# Reshaping a nanobody against the ribosomal silencing factor RsfS

Our target was RsfS from Candidatus Aerophobetes: MRISRRKRDLIPKRLIKDAIKIVEDKKAKDIVLLNLKEISTITDYFIICGGESSLHMRSIAQELEENLSKQGVTLLNPKDFMNNRWILLDFGSIVVHIFSQAGRDFYQLERLWADAGKTIVSDQ

Our starting binder was this nanobody: QVQLQESGGGLVQAGGSLRLSCAASGRISSFNALGWYRQAPGKERELVATIYIRGSTKYADSVRGRFTIARDNAKNTVYLQMNSLNPEDTAVYYCNARYYHIYAPSPTDYWGQGTQVTVSS

Predicted starting complex, target first:
């Protein structure tokens, strides 16, 4: 029997849906999903979104970390929730990027990862 | 540091074929994208073909159906098979290897020195 090489198709879509719902419920701005499955072997998705203030960015990050940890999904990188421009949360198969508007305009992460498949989740 | 060296360029008549090779001084299996770009005199460098770490490919419209990119991880080599060449394909062809960094905003690009392809009418 040949072992399937597409095990990554079986990565729970629930984690992605749960993370997107959390950022939506926290009123994150302009939520974008980048599909990295074809171009990366170390993560499958980026979720990119914005916060209106550093407090708002922190609130989104804290909710993600708290809710996903209850599901056994551990943050793999050191916390830097006091960053006013860019908070990065590495959950393994997904990485969440929370930007201020200024940070999002400056880094243009979506443009730099141009090879990724892009889905606009929220344009508000 | 990875060094890339192209070979296989030359002069060919229209309708002919060439195969370009790009030898890497290190492992190519870890790069997120391996590709070929070309630059004709007075023009900007443009993408020709890319092969991604998981095996999918992308081609410029002007070469689709005529060019094929492939890689051999064991030989640390990427290839471009060019068929049905026409004079508009005349350019210096460059090999590229790209590495994306999860925790940093900018990718790392490595470039070869280029190989000339000249297609005579």
């Amino acid at each position: 029997m040949r072992i399937s090489r597409r095990k990554r198709d079986l990565i729970p879509k629930r984690l992605i849906k749960d993370a997107i719902k959390i950022v939506e419920d926290k009123k994150a701005k302009d939520i974008v999903l980048l599909n990295l499955k074809e171009i990366s072997t170390i993560t499958d998705y980026f979720i990119i979104c914005g916060g209106e203030s550093s407090l708002h960015m922190r609130s989104i990050a804290q909710e993600l970390e708290e809710n996903l940890s209850k599901q056994g999904v551990t943050l793999l990188n050191p916390k830097d929730f006091m960053n006013n421009r860019w908070i990065l949360l590495d959950f393994g198969s997904i990485v969440v990027h929370i930007f201020s508007q200024a940070g999002r305009d400056f880094y243009q992460l979506e443009r730099l990862w141009a090879d990724a498949g892009k889905t606009i989740v929220s344009d508000q | 540091q990875v060094q890339l060296q192209e070979s296989g360029g030359g002069l060919v008549q229209a309708g002919g074929s060439l195969r370009l090779s790009c030898a890497a001084s290190g492992r190519i299996s870890s790069f997120n994208a391996l590709g070929w770009y070309r630059q004709a005199p007075g023009k900007e460098r443009e993408l020709v073909a890319t092969i991604y770490i998981r095996g999918s490919t992308k081609y410029a419209d002007s070469v689709r159906g005529r060019f094929t990119i492939a890689r051999d991880n064991a030989k640390n080599t990427v290839y471009l098979q060019m068929n049905s060449l026409n004079p508009e394909d005349t350019a210096v062809y460059y090999c590229n290897a790209r590495y994306y960094h999860i925790y940093a905003p900018s990718p790392t690009d490595y470039w070869g020195q280029g190989t000339q392809v000249t297609v005579s009418s």

The site combined a target loop around Glu38 to Thr43, strands bearing Trp86, Leu88 and Asp90, and a stretch from Tyr107 to Asp115. The nanobody's CDR1 and CDR2 mainly met the loop, while CDR3 reached across the rest. Numbering ran sequentially along each chain, following no antibody scheme.

No experiment stood behind these structures or affinities; all were computed predictions. Each round tested script-chosen substitutions on the incumbent, the best design so far.

## Round 1

We began in CDR2 with arginine 54 to tyrosine, and predicted affinity fell sharply. Tyrosine still lay against the target's Glu38 and Thr41, and removed a positive charge near its Arg8, but the backbone-to-backbone hydrogen bond with Glu38 disappeared. That bond may have mattered more than the repulsion.

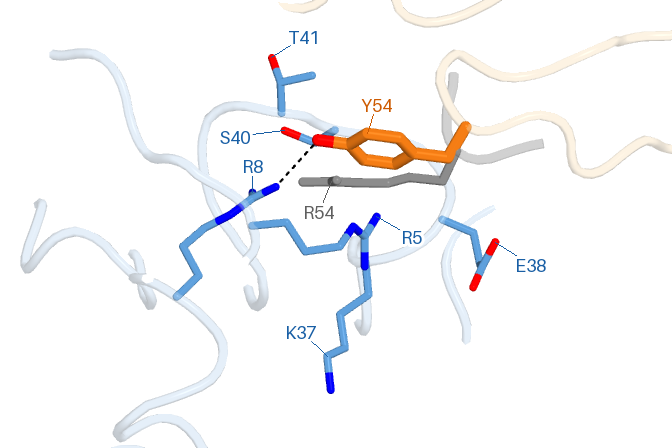
Arginine 54 to tyrosine, with the old side chain gray, the new one orange, and target residues including Arg8, Glu38 and Thr41 blue. The close-ups each come from a single predicted structure, whose polar contacts are dashed; the text goes by what most predictions agree on, which may be fewer bonds.

## Round 2

Changing tyrosine 100 to valine in CDR3 sent predicted affinity far down. Valine still touched the target's Trp113 but lost the hydrogen bond to its Asp115. That loss or the smaller side chain could have been responsible, and new polar contacts elsewhere did not compensate.

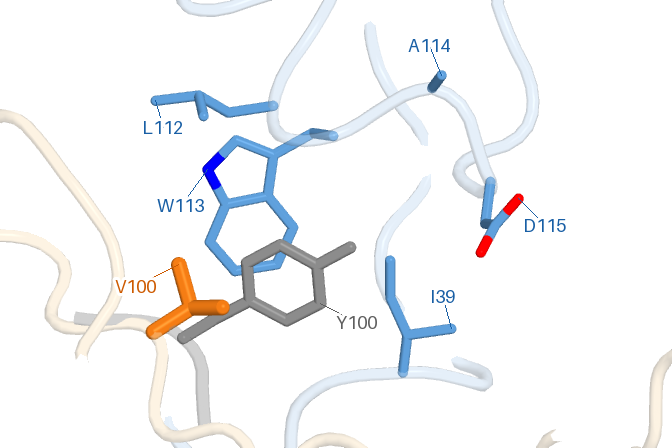
Tyrosine 100 to valine, beside the target's Trp113 and Asp115.

## Round 3

Alanine 33 to leucine came with proline 105 to leucine, and predicted affinity fell. In CDR1, Leu33 pressed against the target's Asp115. In CDR3, Leu105 kept proline's target partners, Trp86 and Tyr107, and added Phe99 and Leu109. The extra contacts did not explain the decline, and the starting design remained the incumbent.

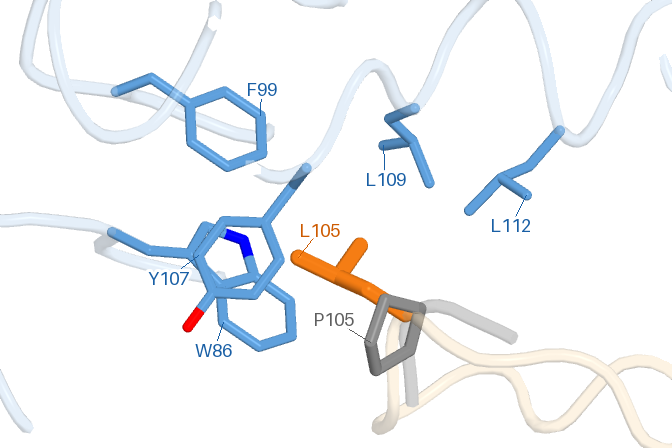
Proline 105 to leucine, among the target's Trp86, Phe99, Tyr107 and Leu109.

## Round 4

With alanine 33 to valine alone, predicted affinity rose, giving us a new incumbent. Alanine had only grazed the target's Asp115, whereas valine rested against it, plausibly filling a small gap. Elsewhere, the binder's Arg54 gained a hydrogen bond to the backbone of target Ser40, while binder Tyr52 lost its bond to Asp115.

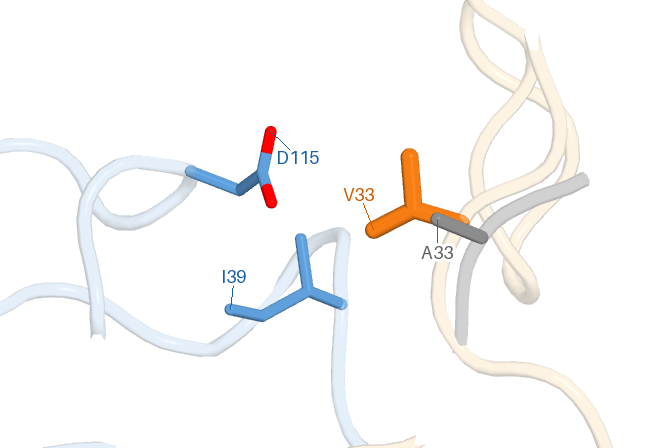
Alanine 33 to valine, near the target's Ile39 and Asp115.

## Round 5

Next came isoleucine 53 to methionine, isoleucine 102 to threonine and proline 105 to tyrosine. Predicted affinity fell steeply. In the incumbent, Ile53 had covered the target's Ile39 to Thr41, Ile102 its Ile42 and Phe46, and Pro105 its Trp86 and Tyr107. Disturbing these largely nonpolar patches together may have been too much, but the variant could not be placed reliably.

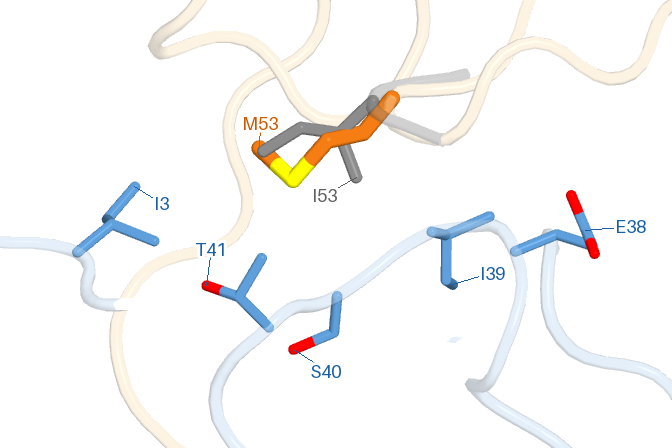
Isoleucine 53 to methionine, by the target's Ile39, Ser40 and Thr41.

## Round 6

Proline 107 to glycine, in CDR3, lowered predicted affinity. Proline had leaned on the target's Leu112, which glycine scarcely reached. The binder's Tyr100 also traded packing against target Ile39 and Asp115 for Leu112, so the cost may have extended beyond the missing ring.

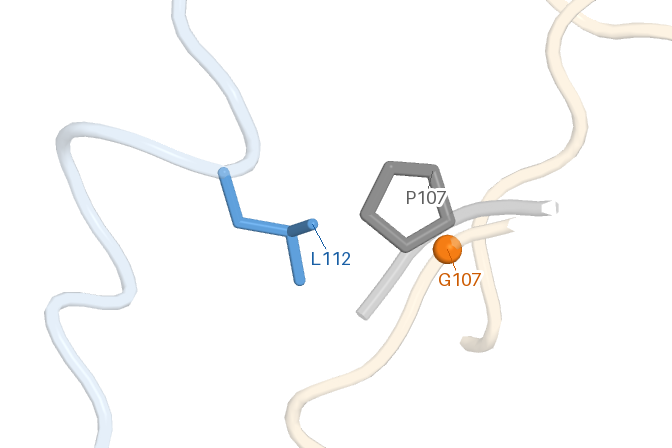
Proline 107 to glycine, opposite the target's Leu112.

## Round 7

Arginine 54 to lysine, serine 106 to arginine and proline 107 to valine together raised predicted affinity, and all were carried forward. Lys54 kept arginine's contacts with the target's Glu38 and Thr41, but hydrogen-bonded to the target backbone at Lys37 instead of Ser40. Val107 preserved the packing against target Leu112, which position 106 still only brushed. No single substitution could claim the gain.

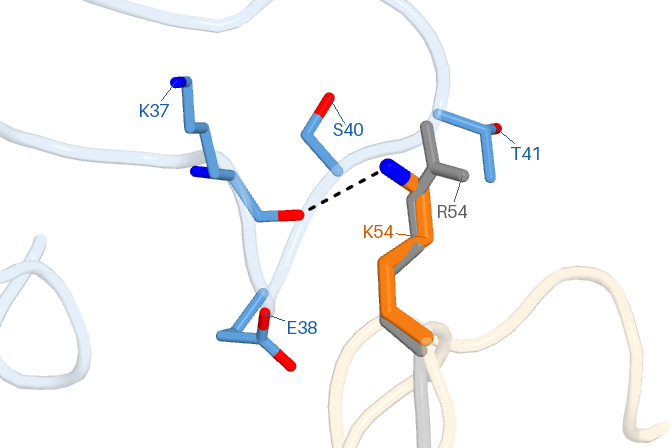
Arginine 54 to lysine, alongside the target's Lys37, Glu38, Ser40 and Thr41.

## Round 8

After the change of arginine 98 to asparagine in CDR3, predicted affinity plunged. Arginine had formed a salt bridge with the target's Asp115, which short, neutral asparagine could not reproduce. That was a likely cause, although no trustworthy binding pose emerged.

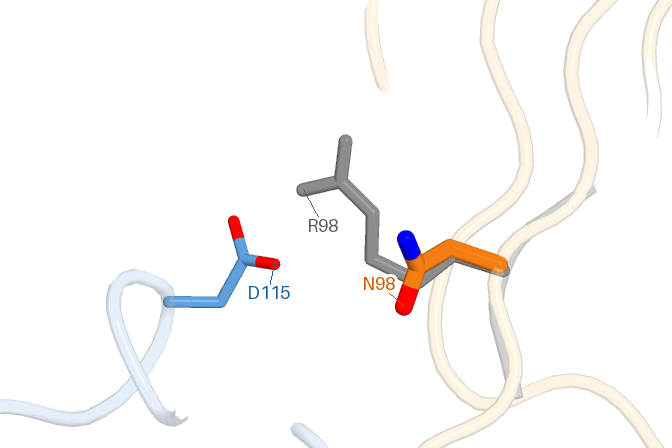
Arginine 98 to asparagine near the target's Asp115, with the variant laid onto the earlier design's pose.

## Round 9

This round paired lysine 54 to arginine with tyrosine 100 to leucine, and predicted affinity fell. Arg54 lacked lysine's bond to the backbone of target Lys37. Leu100 touched the target's Ile39 and Trp113 but gave up hydrogen bonding to its Asp115, although the binder's Tyr52 regained a bond there. Either substitution could have contributed.

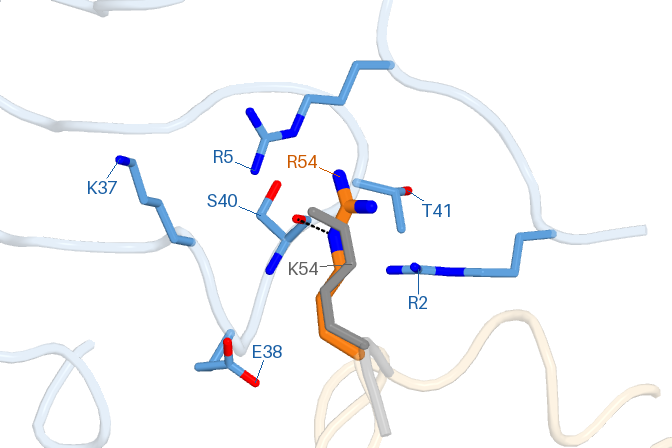
Lysine 54 to arginine, beside the target's Lys37, Glu38 and Thr41.

## Round 10

Arginine 98 to tyrosine, isoleucine 102 to tyrosine and valine 107 to glycine brought a large fall in predicted affinity. The old residues had supplied, respectively, the salt bridge to the target's Asp115, packing against its Ile42, Phe46 and Trp113, and contact with its Leu112. The new pose was uncertain, but judging by round 8, losing arginine might have sufficed.

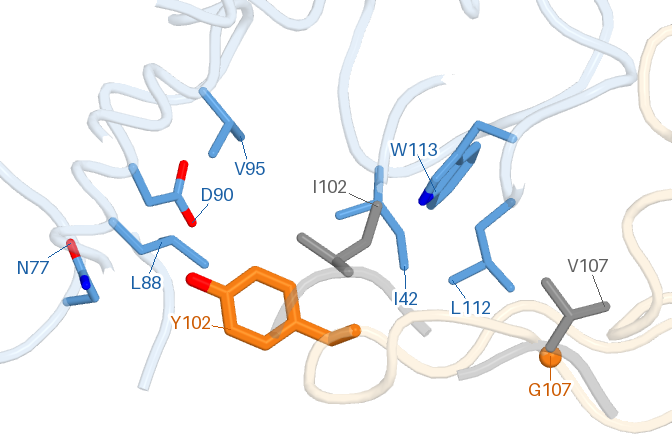
Isoleucine 102 to tyrosine and valine 107 to glycine, laid onto the earlier design's pose near the target's Ile42, Leu112 and Trp113.

## Round 11

Then came serine 56 to isoleucine, tyrosine 103 to isoleucine and proline 105 to alanine, and predicted affinity fell heavily. Ser56 had hydrogen-bonded to the target's Glu38, and Tyr103 to its Asp90. The isoleucines touched those carboxylates without offering a hydrogen-bond donor, probably a poor exchange. Ala105 kept contact with target Trp86 but swapped Tyr107 for Leu109. The effects could not be separated.

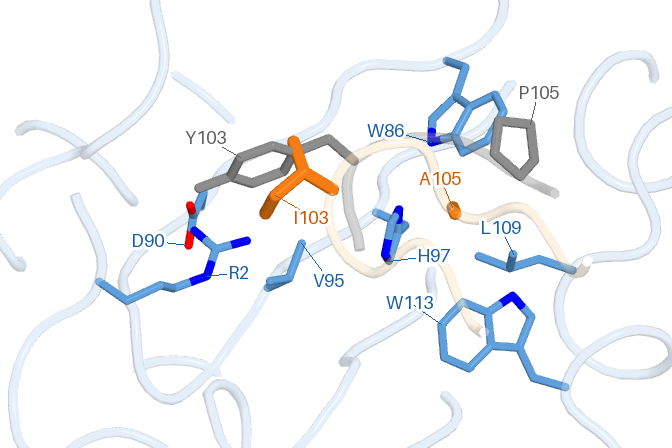
Proline 105 to alanine and tyrosine 103 to isoleucine near the target's Trp86, Asp90 and Leu109, with the old binder laid onto the new pose.

## Round 12

Tyrosine 100 to phenylalanine removed just a hydroxyl, and predicted affinity dropped. The ring still met the target's Trp113, but its packing and hydrogen bonds with target Asp115 vanished, as did the binder's Val33 contact there. The hydroxyl therefore seemed to help secure this corner.

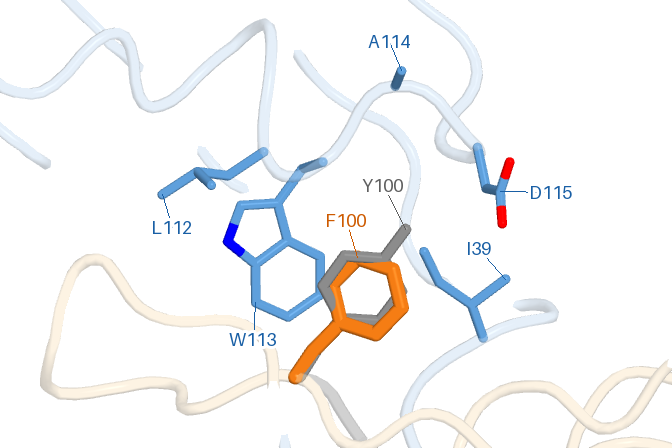
Tyrosine 100 to phenylalanine, by the target's Trp113 and Asp115.

## Round 13

Tyrosine 100 to leucine with valine 107 to glycine left predicted affinity about level, and the incumbent stayed. Leu100 settled against the target's Leu112 and Trp113, while Gly107 hardly touched Leu112. Target Asp115 lost its contacts with binder positions 33, 98 and 100, but gained a hydrogen bond from Tyr52. Leucine may have covered for the missing valine, though the contacts did not explain why so many losses were tolerated.

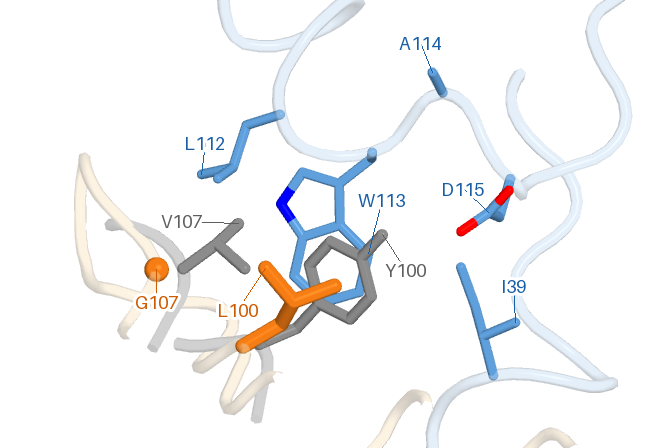
Tyrosine 100 to leucine and valine 107 to glycine, around the target's Leu112, Trp113 and Asp115.

## Round 14

Arginine 98 to proline drove predicted affinity sharply down, leaving no dependable pose. Proline removed the charge that had paired with the target's Asp115, and may also have distorted the base of CDR3.

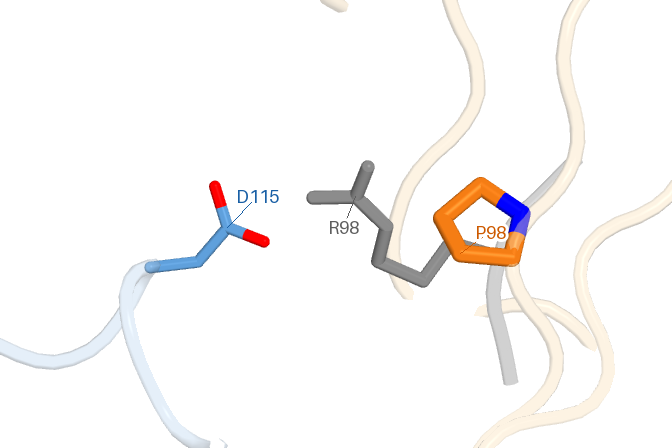
Arginine 98 to proline near the target's Asp115, with the variant laid onto the earlier design's pose.

## Round 15

With tyrosine 99 to arginine and alanine 104 to valine, both in CDR3, predicted affinity rose, and the pair was kept. Position 99 made no lasting target contact before or after, and position 104 only skimmed the target's Trp86 in either form. The contacts left this gain unexplained.

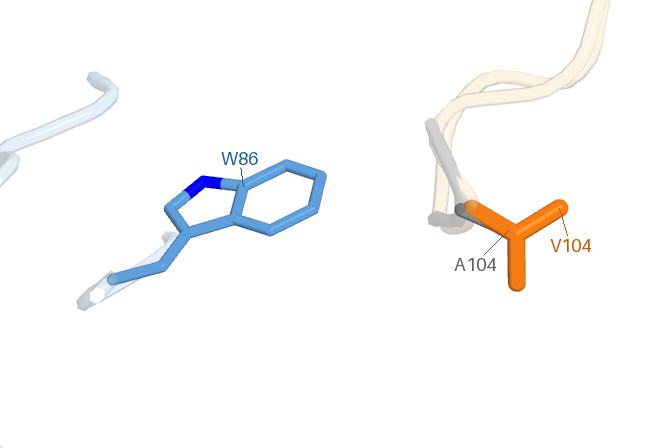
Alanine 104 to valine, next to the target's Trp86.

## What the predictions favored

The best design came from round 15, with predicted affinity far above the start. It carried Val33, Lys54, Arg99, Val104, Arg106 and Val107: QVQLQESGGGLVQAGGSLRLSCAASGRISSFNVLGWYRQAPGKERELVATIYIKGSTKYADSVRGRFTIARDNAKNTVYLQMNSLNPEDTAVYYCNARRYHIYVPRVTDYWGQGTQVTVSS

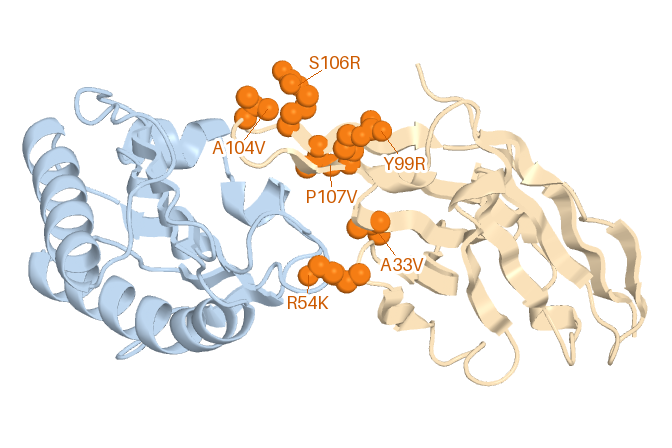
The final complex, with the target pale blue, the binder pale orange, and side chains that differ from the start as orange spheres.

So what did this target want? Around its Asp115, the predictions favored a compact valine at binder position 33, a positive arginine at 98 and a hydrogen-bonding tyrosine at 100. Along its Lys37 to Thr41 loop, they favored a flexible, basic residue at binder position 54, with nonpolar Ile53 and hydrogen-bonding Asn32 and Ser56 retained.

The best design also kept Tyr103's hydroxyl for the target's Asp90, and nonpolar Ile102, Pro105 and Val107 for the hydrophobic patches, although these were tested only in combinations.

The predictions argued most consistently against replacing the binder's Arg98. They also disfavored tyrosine at 54 and, except when paired in round 13, glycine at 107 or a nonpolar residue at 100. More broadly, they discouraged putting purely hydrophobic side chains where the target's carboxylates had found polar partners.